# Reviewing minibinder substitutions against a thioredoxin

Target, thioredoxin from Aliicoccus persicus: MRNELSTTEVSSIIQSKSRVIIFGFAPICMTCEISHRMLKIVQETLKFKFYSIDLNYHQEWVQQEQLMSVPVLLLIEDGKIIDRIYAFRDVSYLFEKLENFTVDEQN

Starting binder, 65 residues: SDLLEAFLELEANASDREIAIYIAAEFYQVLRRKGYREMAQELYDYYTKDPETREMFERFLREIA

Computed backbone of the complex, before any changes:
């Protein structure tokens, strides 16, 4: 996402529905690009939506939510971060985490 | 397909095509286990059409198993 989201826009996304998925990245981040592509691959099977946010523009939120590094995948339920995934170790791990999170949403 | 497009984008961004093939082998196993047979077959066919790619893909499948 090339346009930067304001703090208000991020808050609106977090509150937009009961389950929200956010991919947190920074520019000039080699592991972020690979992780994003793995997320896109899983998305084609599970058909979920996610938002990409450049965390450099949200340092206060990063501190408040204790986001330790990039890339990070944030699973948000009812306006609260319930899981912070930093290890995109393999696509099987990512698939199972997202399957569990999105299956309940489809029900 | 949208899945193959996602893998083509991964290949374009990977510094080593072997990384993309390894991820494809892992995802093939996930698709098989979860019952996505048509998607699994599509991925398998794509990565086994070329003999050199096939050798790598099938080697990785054995290593993952």
């Amino acid at each position: 996402m090339r346009n930067e989201l304001s703090t208000t826009e991020v808050s609106s996304i977090i509150q937009s529905k009961s389950r929200v998925i956010i991919f947190g990245f920074a520019p000039i981040c080699m592991t972020c690009e690979i992780s994003h592509r793995m997320l896109k691959i899983v998305q084609e099977t599970l058909k979920f939506k996610f938002y990409s946010i450049d965390l450099n523009y949200h340092q206060e939120w990063v501190q408040q939510e204790q986001l330790m590094s990039v890339p990070v995948l944030l699973l948000i339920e009812d306006g609260k971060i319930i899981d912070r995934i930093y290890a995109f170790r393999d696509v099987s791990y990512l698939f199972e985490k997202l399957e569990n999170f999105t299956v309940d949403e489809q029900n | 397909s949208d899945l193959l497009e996602a893998f083509l984008e991964l290949e374009a961004n990977a510094s080593d095509r072997e990384i993309a093939i390894y991820i494809a082998a892992e995802f093939y196993q996930v698709l098989r286990r979860k019952g996505y047979r048509e998607m699994a077959q599509e991925l398998y066919d794509y990565y086994t059409k070329d003999p050199e790619t096939r050798e790598m893909f099938e080697r990785f499948l054995r290593e993952i198993a």

The site spans two helical stretches of the target. Binder helix 1 lies against target R37, I41 and E44, helix 2 reaches target M38, I41, V91, F95 and E99, and the following loop and helix 3 meet target T45. All structures and binding changes here are computational predictions, not observations. Each candidate makes substitutions in the incumbent, the best binder so far, and is compared with it.

## 1. L3Y+K34Y+M39Y

Given L3Y+K34Y+M39Y, the binder is predicted to bind the target worse. Y34 still rests on target F95 but gives up the lysine's salt bridge to target E99. Y39 adds a hydrogen bond to the backbone of target E44, while Y3 remains peripheral. The lost charge pair is a plausible cost, though it is not tested alone.

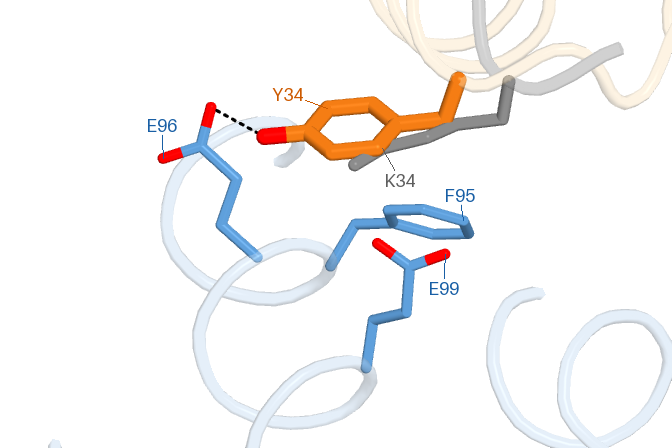
K34Y beside target F95, E96 and E99, with the old side chain gray, the new one orange and target residues blue. Only one of the repeated predictions is pictured each time, with dashes for its possible hydrogen bonds; some don't hold up in repeat predictions, and the text doesn't count them.

## 2. E26R

The E26R variant is predicted to be a weaker binder than the incumbent. In helix 2, E26 leans on target V91 and sits near the like charge of target D90, so reversing its charge looks attractive. However, the arginine cannot be placed with confidence, and the contacts leave the loss unexplained.

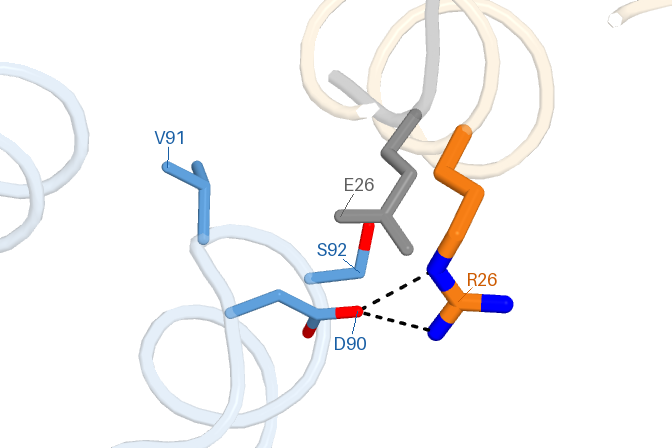
E26R with target D90, V91 and S92.

## 3. D2G

With D2G, predicted affinity rises. At the start of helix 1, D2 presses against target E44, acid against acid. Glycine only grazes that residue, and relief of the repulsion probably explains the gain. D2G is carried forward.

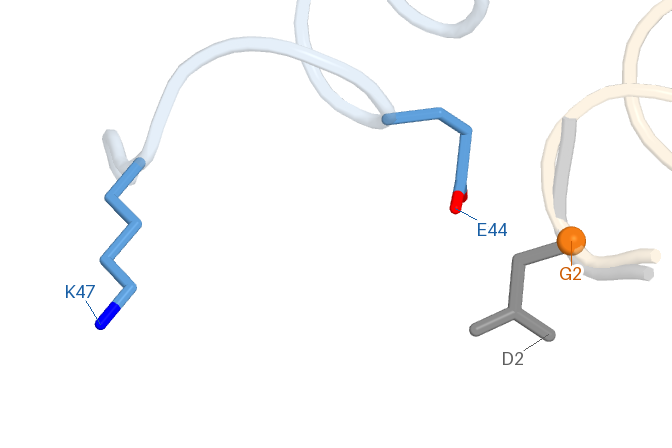
D2G with target E44 and K47.

## 4. E26M+K34S+M39R

A binder carrying E26M+K34S+M39R is expected to bind less well. M26 removes the like-charge pairing with target D90, but R39 creates another with target K47 and loses the methionine's contact with target T45. S34 lacks the lysine's salt bridges to target E96 and E99. Either of these last substitutions could be responsible.

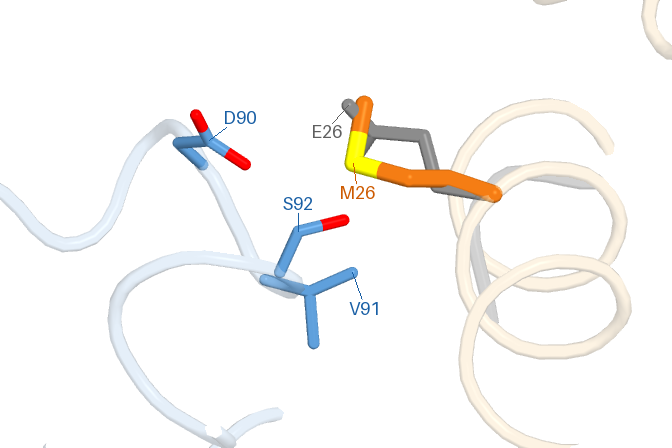
E26M with target D90, V91 and S92.

## 5. E9D+Y36K

The E9D+Y36K variant is predicted to be roughly equivalent to the incumbent, which stays. In helix 1, D9 forms a salt bridge with target R37, and binder N13 gains a hydrogen bond to the same arginine. In the loop, K36 touches target T45 as the tyrosine does. Binder R33 loses its salt bridge to target E96, perhaps offsetting the gains.

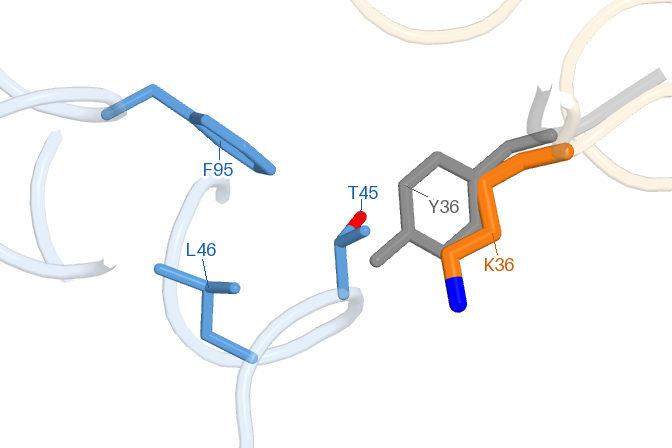
Y36K with target T45, L46 and F95.

## 6. A14S

With A14S, computed affinity stays about where it was. The helix 1 alanine only brushes target I34, and serine makes no lasting contact, so little seems to be at stake. The incumbent stays.

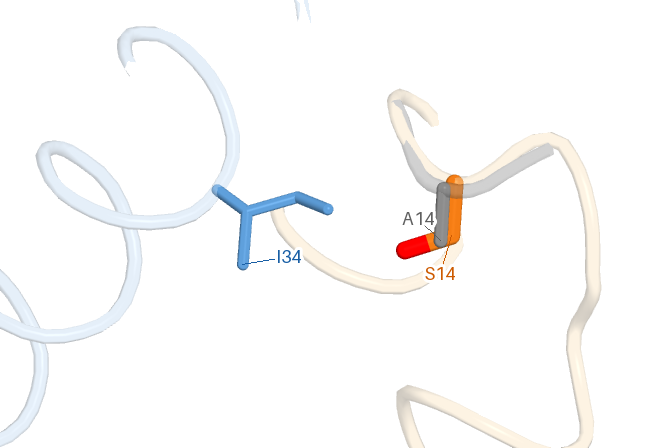
A14S with target I34.

## 7. E9D+I19F+M39F

Given E9D+I19F+M39F, the binder is predicted to bind better. D9 again pairs with target R37. In helix 2, F19 reaches target R89, whereas the isoleucine has no stable partner. F39 takes over the contact with target T45, which binder L3 now joins and binder Y36 leaves. The aromatic rings may add useful buried surface, but no substitution can be credited alone. All three are carried forward.

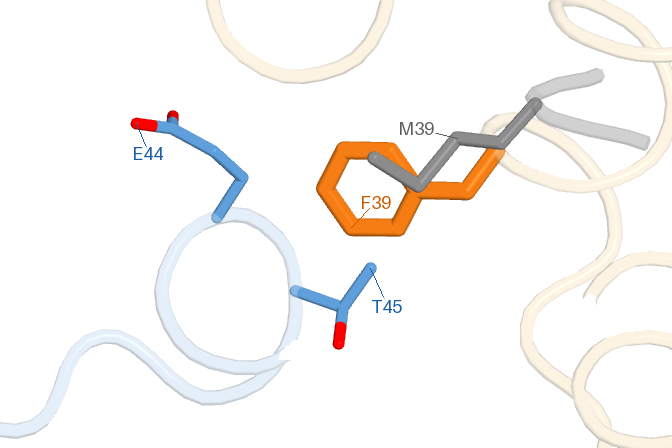
M39F with target E44 and T45.

## 8. E26R+V30T

The E26R+V30T variant is a weaker binder than the incumbent in the prediction. R26 now forms a salt bridge with target D90, and T30 adds a hydrogen bond to target S92 while staying against target F95. Meanwhile, binder I23 loses target M38 and binder F27 loses target V42. The polar gains apparently fail to pay for the nonpolar losses along helix 2.

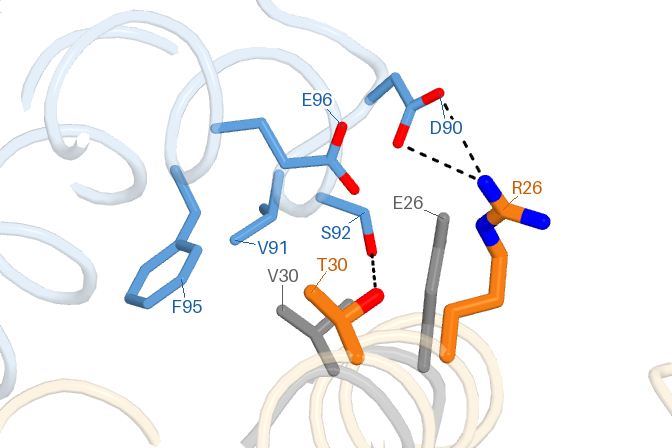
E26R+V30T with target D90, V91, S92, F95 and E96.

## 9. D9N+L10F+K34Q

With D9N+L10F+K34Q, predicted affinity falls sharply. N9 loses the salt bridge to target R37, and Q34 reduces the one with target E99 to a hydrogen bond. F10 keeps the leucine's partners, target R37 and I41, and also reaches target M38. The lost charges may be costly, or the ring may be too bulky for this central position.

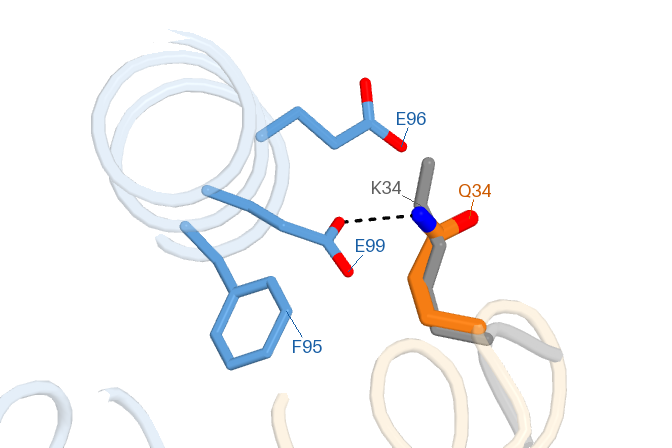
K34Q with target F95, E96 and E99.

## 10. V30T

Given V30T alone, the binder is expected to bind worse. Threonine again hydrogen bonds to target S92, and binder I23 and F27 again lose target M38 and V42. Because threonine and valine are similar in size, the likely cause is the hydroxyl, which may be costly to bury beside target F95 or may shift the helix. This substitution could account for the loss in candidate 8.

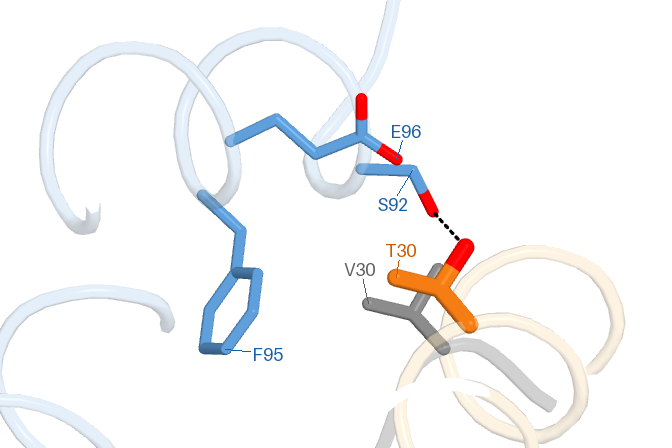
V30T with target S92, F95 and E96.

## 11. A14S

The A14S variant is predicted to bind about as well as the current incumbent, which stays. Neither alanine nor serine holds a contact with the target here, consistent with a position at the rim of the interface.

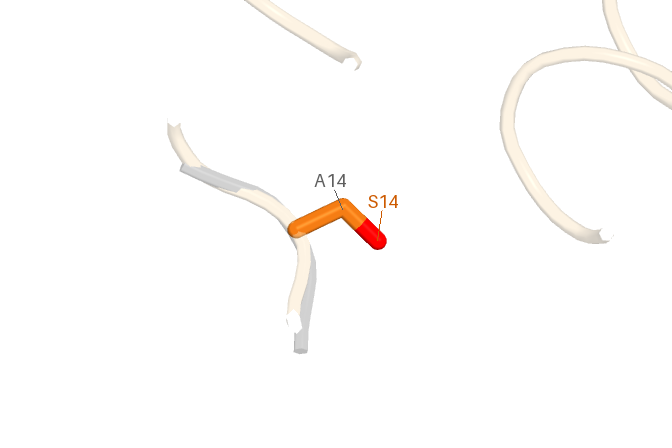
A14S, with no target residue near enough to be drawn.

## 12. N13P+Y36W+F39Y

With N13P+Y36W+F39Y, computed affinity drops steeply. P13 loses the asparagine's hydrogen bond to target R37, and binder D9 loses its salt bridge there. Proline lacks a backbone NH and may distort helix 1. W36 touches target T45 and L46 but gives up the tyrosine's contacts with target F95 and E99. Y39 hydrogen bonds to the backbone of target E44, which does not rescue the combination.

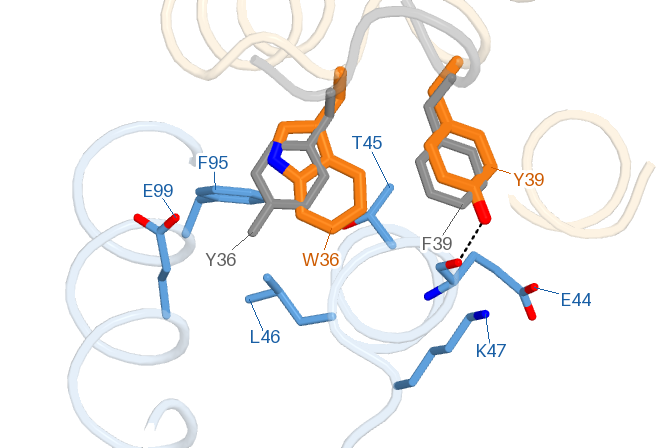
Y36W+F39Y with target E44, T45, L46, K47, F95 and E99.

## 13. L10V+E26M

A binder with L10V+E26M is predicted to bind far worse. The shorter V10 keeps target R37 but no longer reaches target I41, and binder F27 loses target T45 and F95. M26 stays on target V91 without the glutamate's charge. A loosened hydrophobic core is a reasonable reading, although neither substitution is isolated.

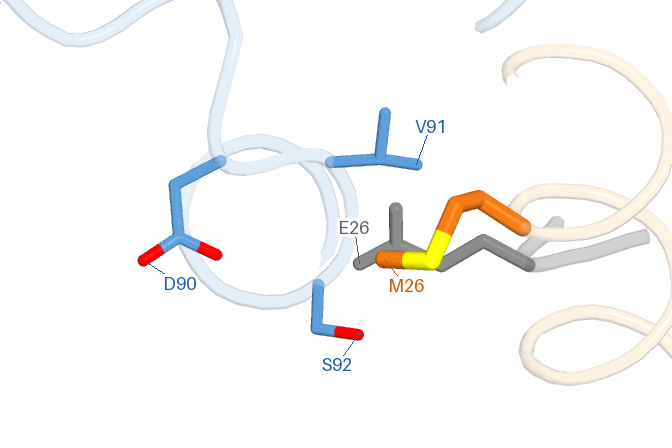
E26M with target D90, V91 and S92.

## 14. I23N

The I23N variant is predicted to be about equivalent to the incumbent, which stays. Asparagine trades the isoleucine's contact with target M38 for a hydrogen bond to the backbone of target V91. Binder L10 and F19 take up M38, and the backbone of binder F27 hydrogen bonds to target S92. Losses elsewhere, including the salt bridge from binder D9 to target R37, may balance these gains.

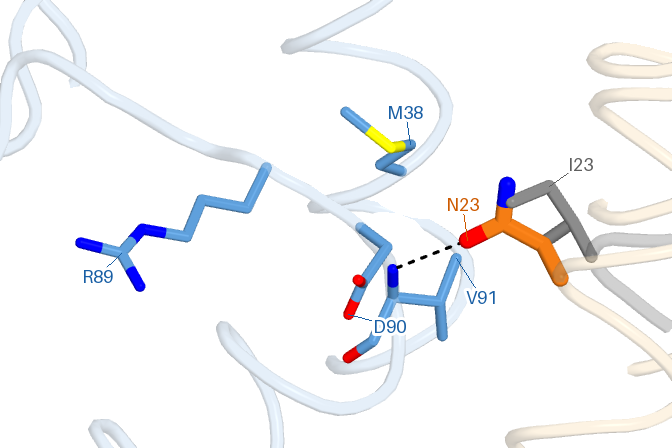
I23N with target M38, R89, D90 and V91.

## 15. I23N+Y36K

With I23N+Y36K, predicted affinity rises. N23 brings much the same rearrangement as before. K36 keeps the tyrosine's contact with target F95, lets go of target L46 and E99, and hydrogen bonds to the backbone of target T45. A lysine could suit the exposed carbonyls at the end of that target helix. Since I23N alone is neutral, Y36K appears to supply the gain in this setting, though it brings no net benefit alongside E9D in candidate 5. Both substitutions are carried forward.

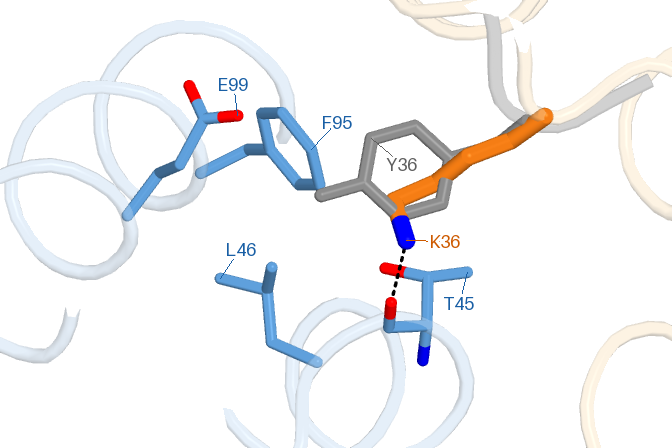
Y36K with target T45, L46, F95 and E99.

## 16. N13A

Given N13A, the binder is expected to bind better. By now N13 only skims target M30 and R37, and alanine makes similarly light contact with target E33, I34 and R37. Neighboring binder A14 settles against target I34. Alanine's small size and preference for helices may let helix 1 seat more closely. N13A is carried forward.

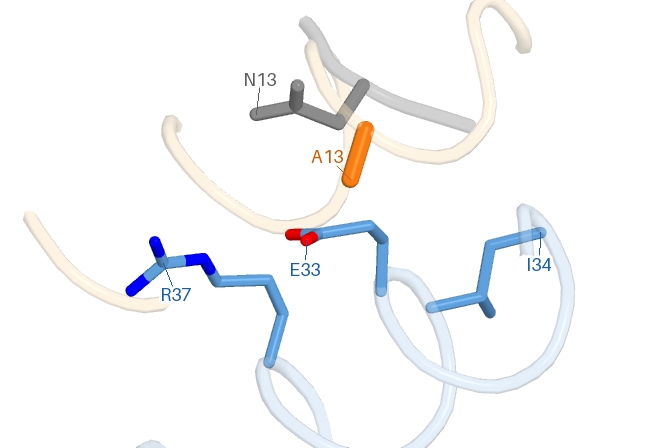
N13A with target E33, I34 and R37.

## The resulting design

The best design is candidate 16, carrying D2G+E9D+N13A+I19F+I23N+Y36K+M39F. It is predicted to bind far better than the starting binder, with a confidently modelled interface.

Final binder: SGLLEAFLDLEAAASDREFAIYNAAEFYQVLRRKGKREFAQELYDYYTKDPETREMFERFLREIA

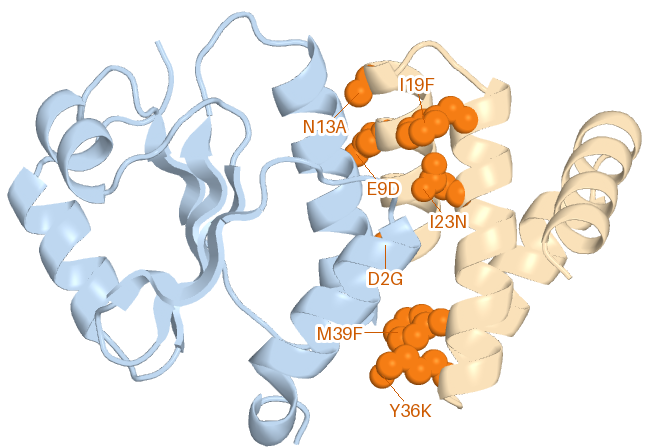
The whole final complex, with the target pale blue, the binder pale orange and side chains that differ from the start as orange spheres.

## What the target wants

The predictions favor a nonpolar core: binder A6, F7, L10 and F27 around target I41, with F27 and V30 against target F95, and L3, L31 and F39 on target T45. At the edges they favor lysine at binder position 34, paired with target E99, and the combination of N23 and K36 bonding to target backbone. Small residues suit binder positions 2 and 13, while position 14 tolerates alanine or serine.

They disfavor an acid facing target E44, threonine at binder position 30 and arginine at 26, despite nearby target D90. Proline at binder position 13, a resized side chain at 10 and loss of lysine at 34 are also suspect, though each appears only in combinations. A new hydrogen bond or salt bridge is not enough to predict a gain, especially when nonpolar contacts are lost with it.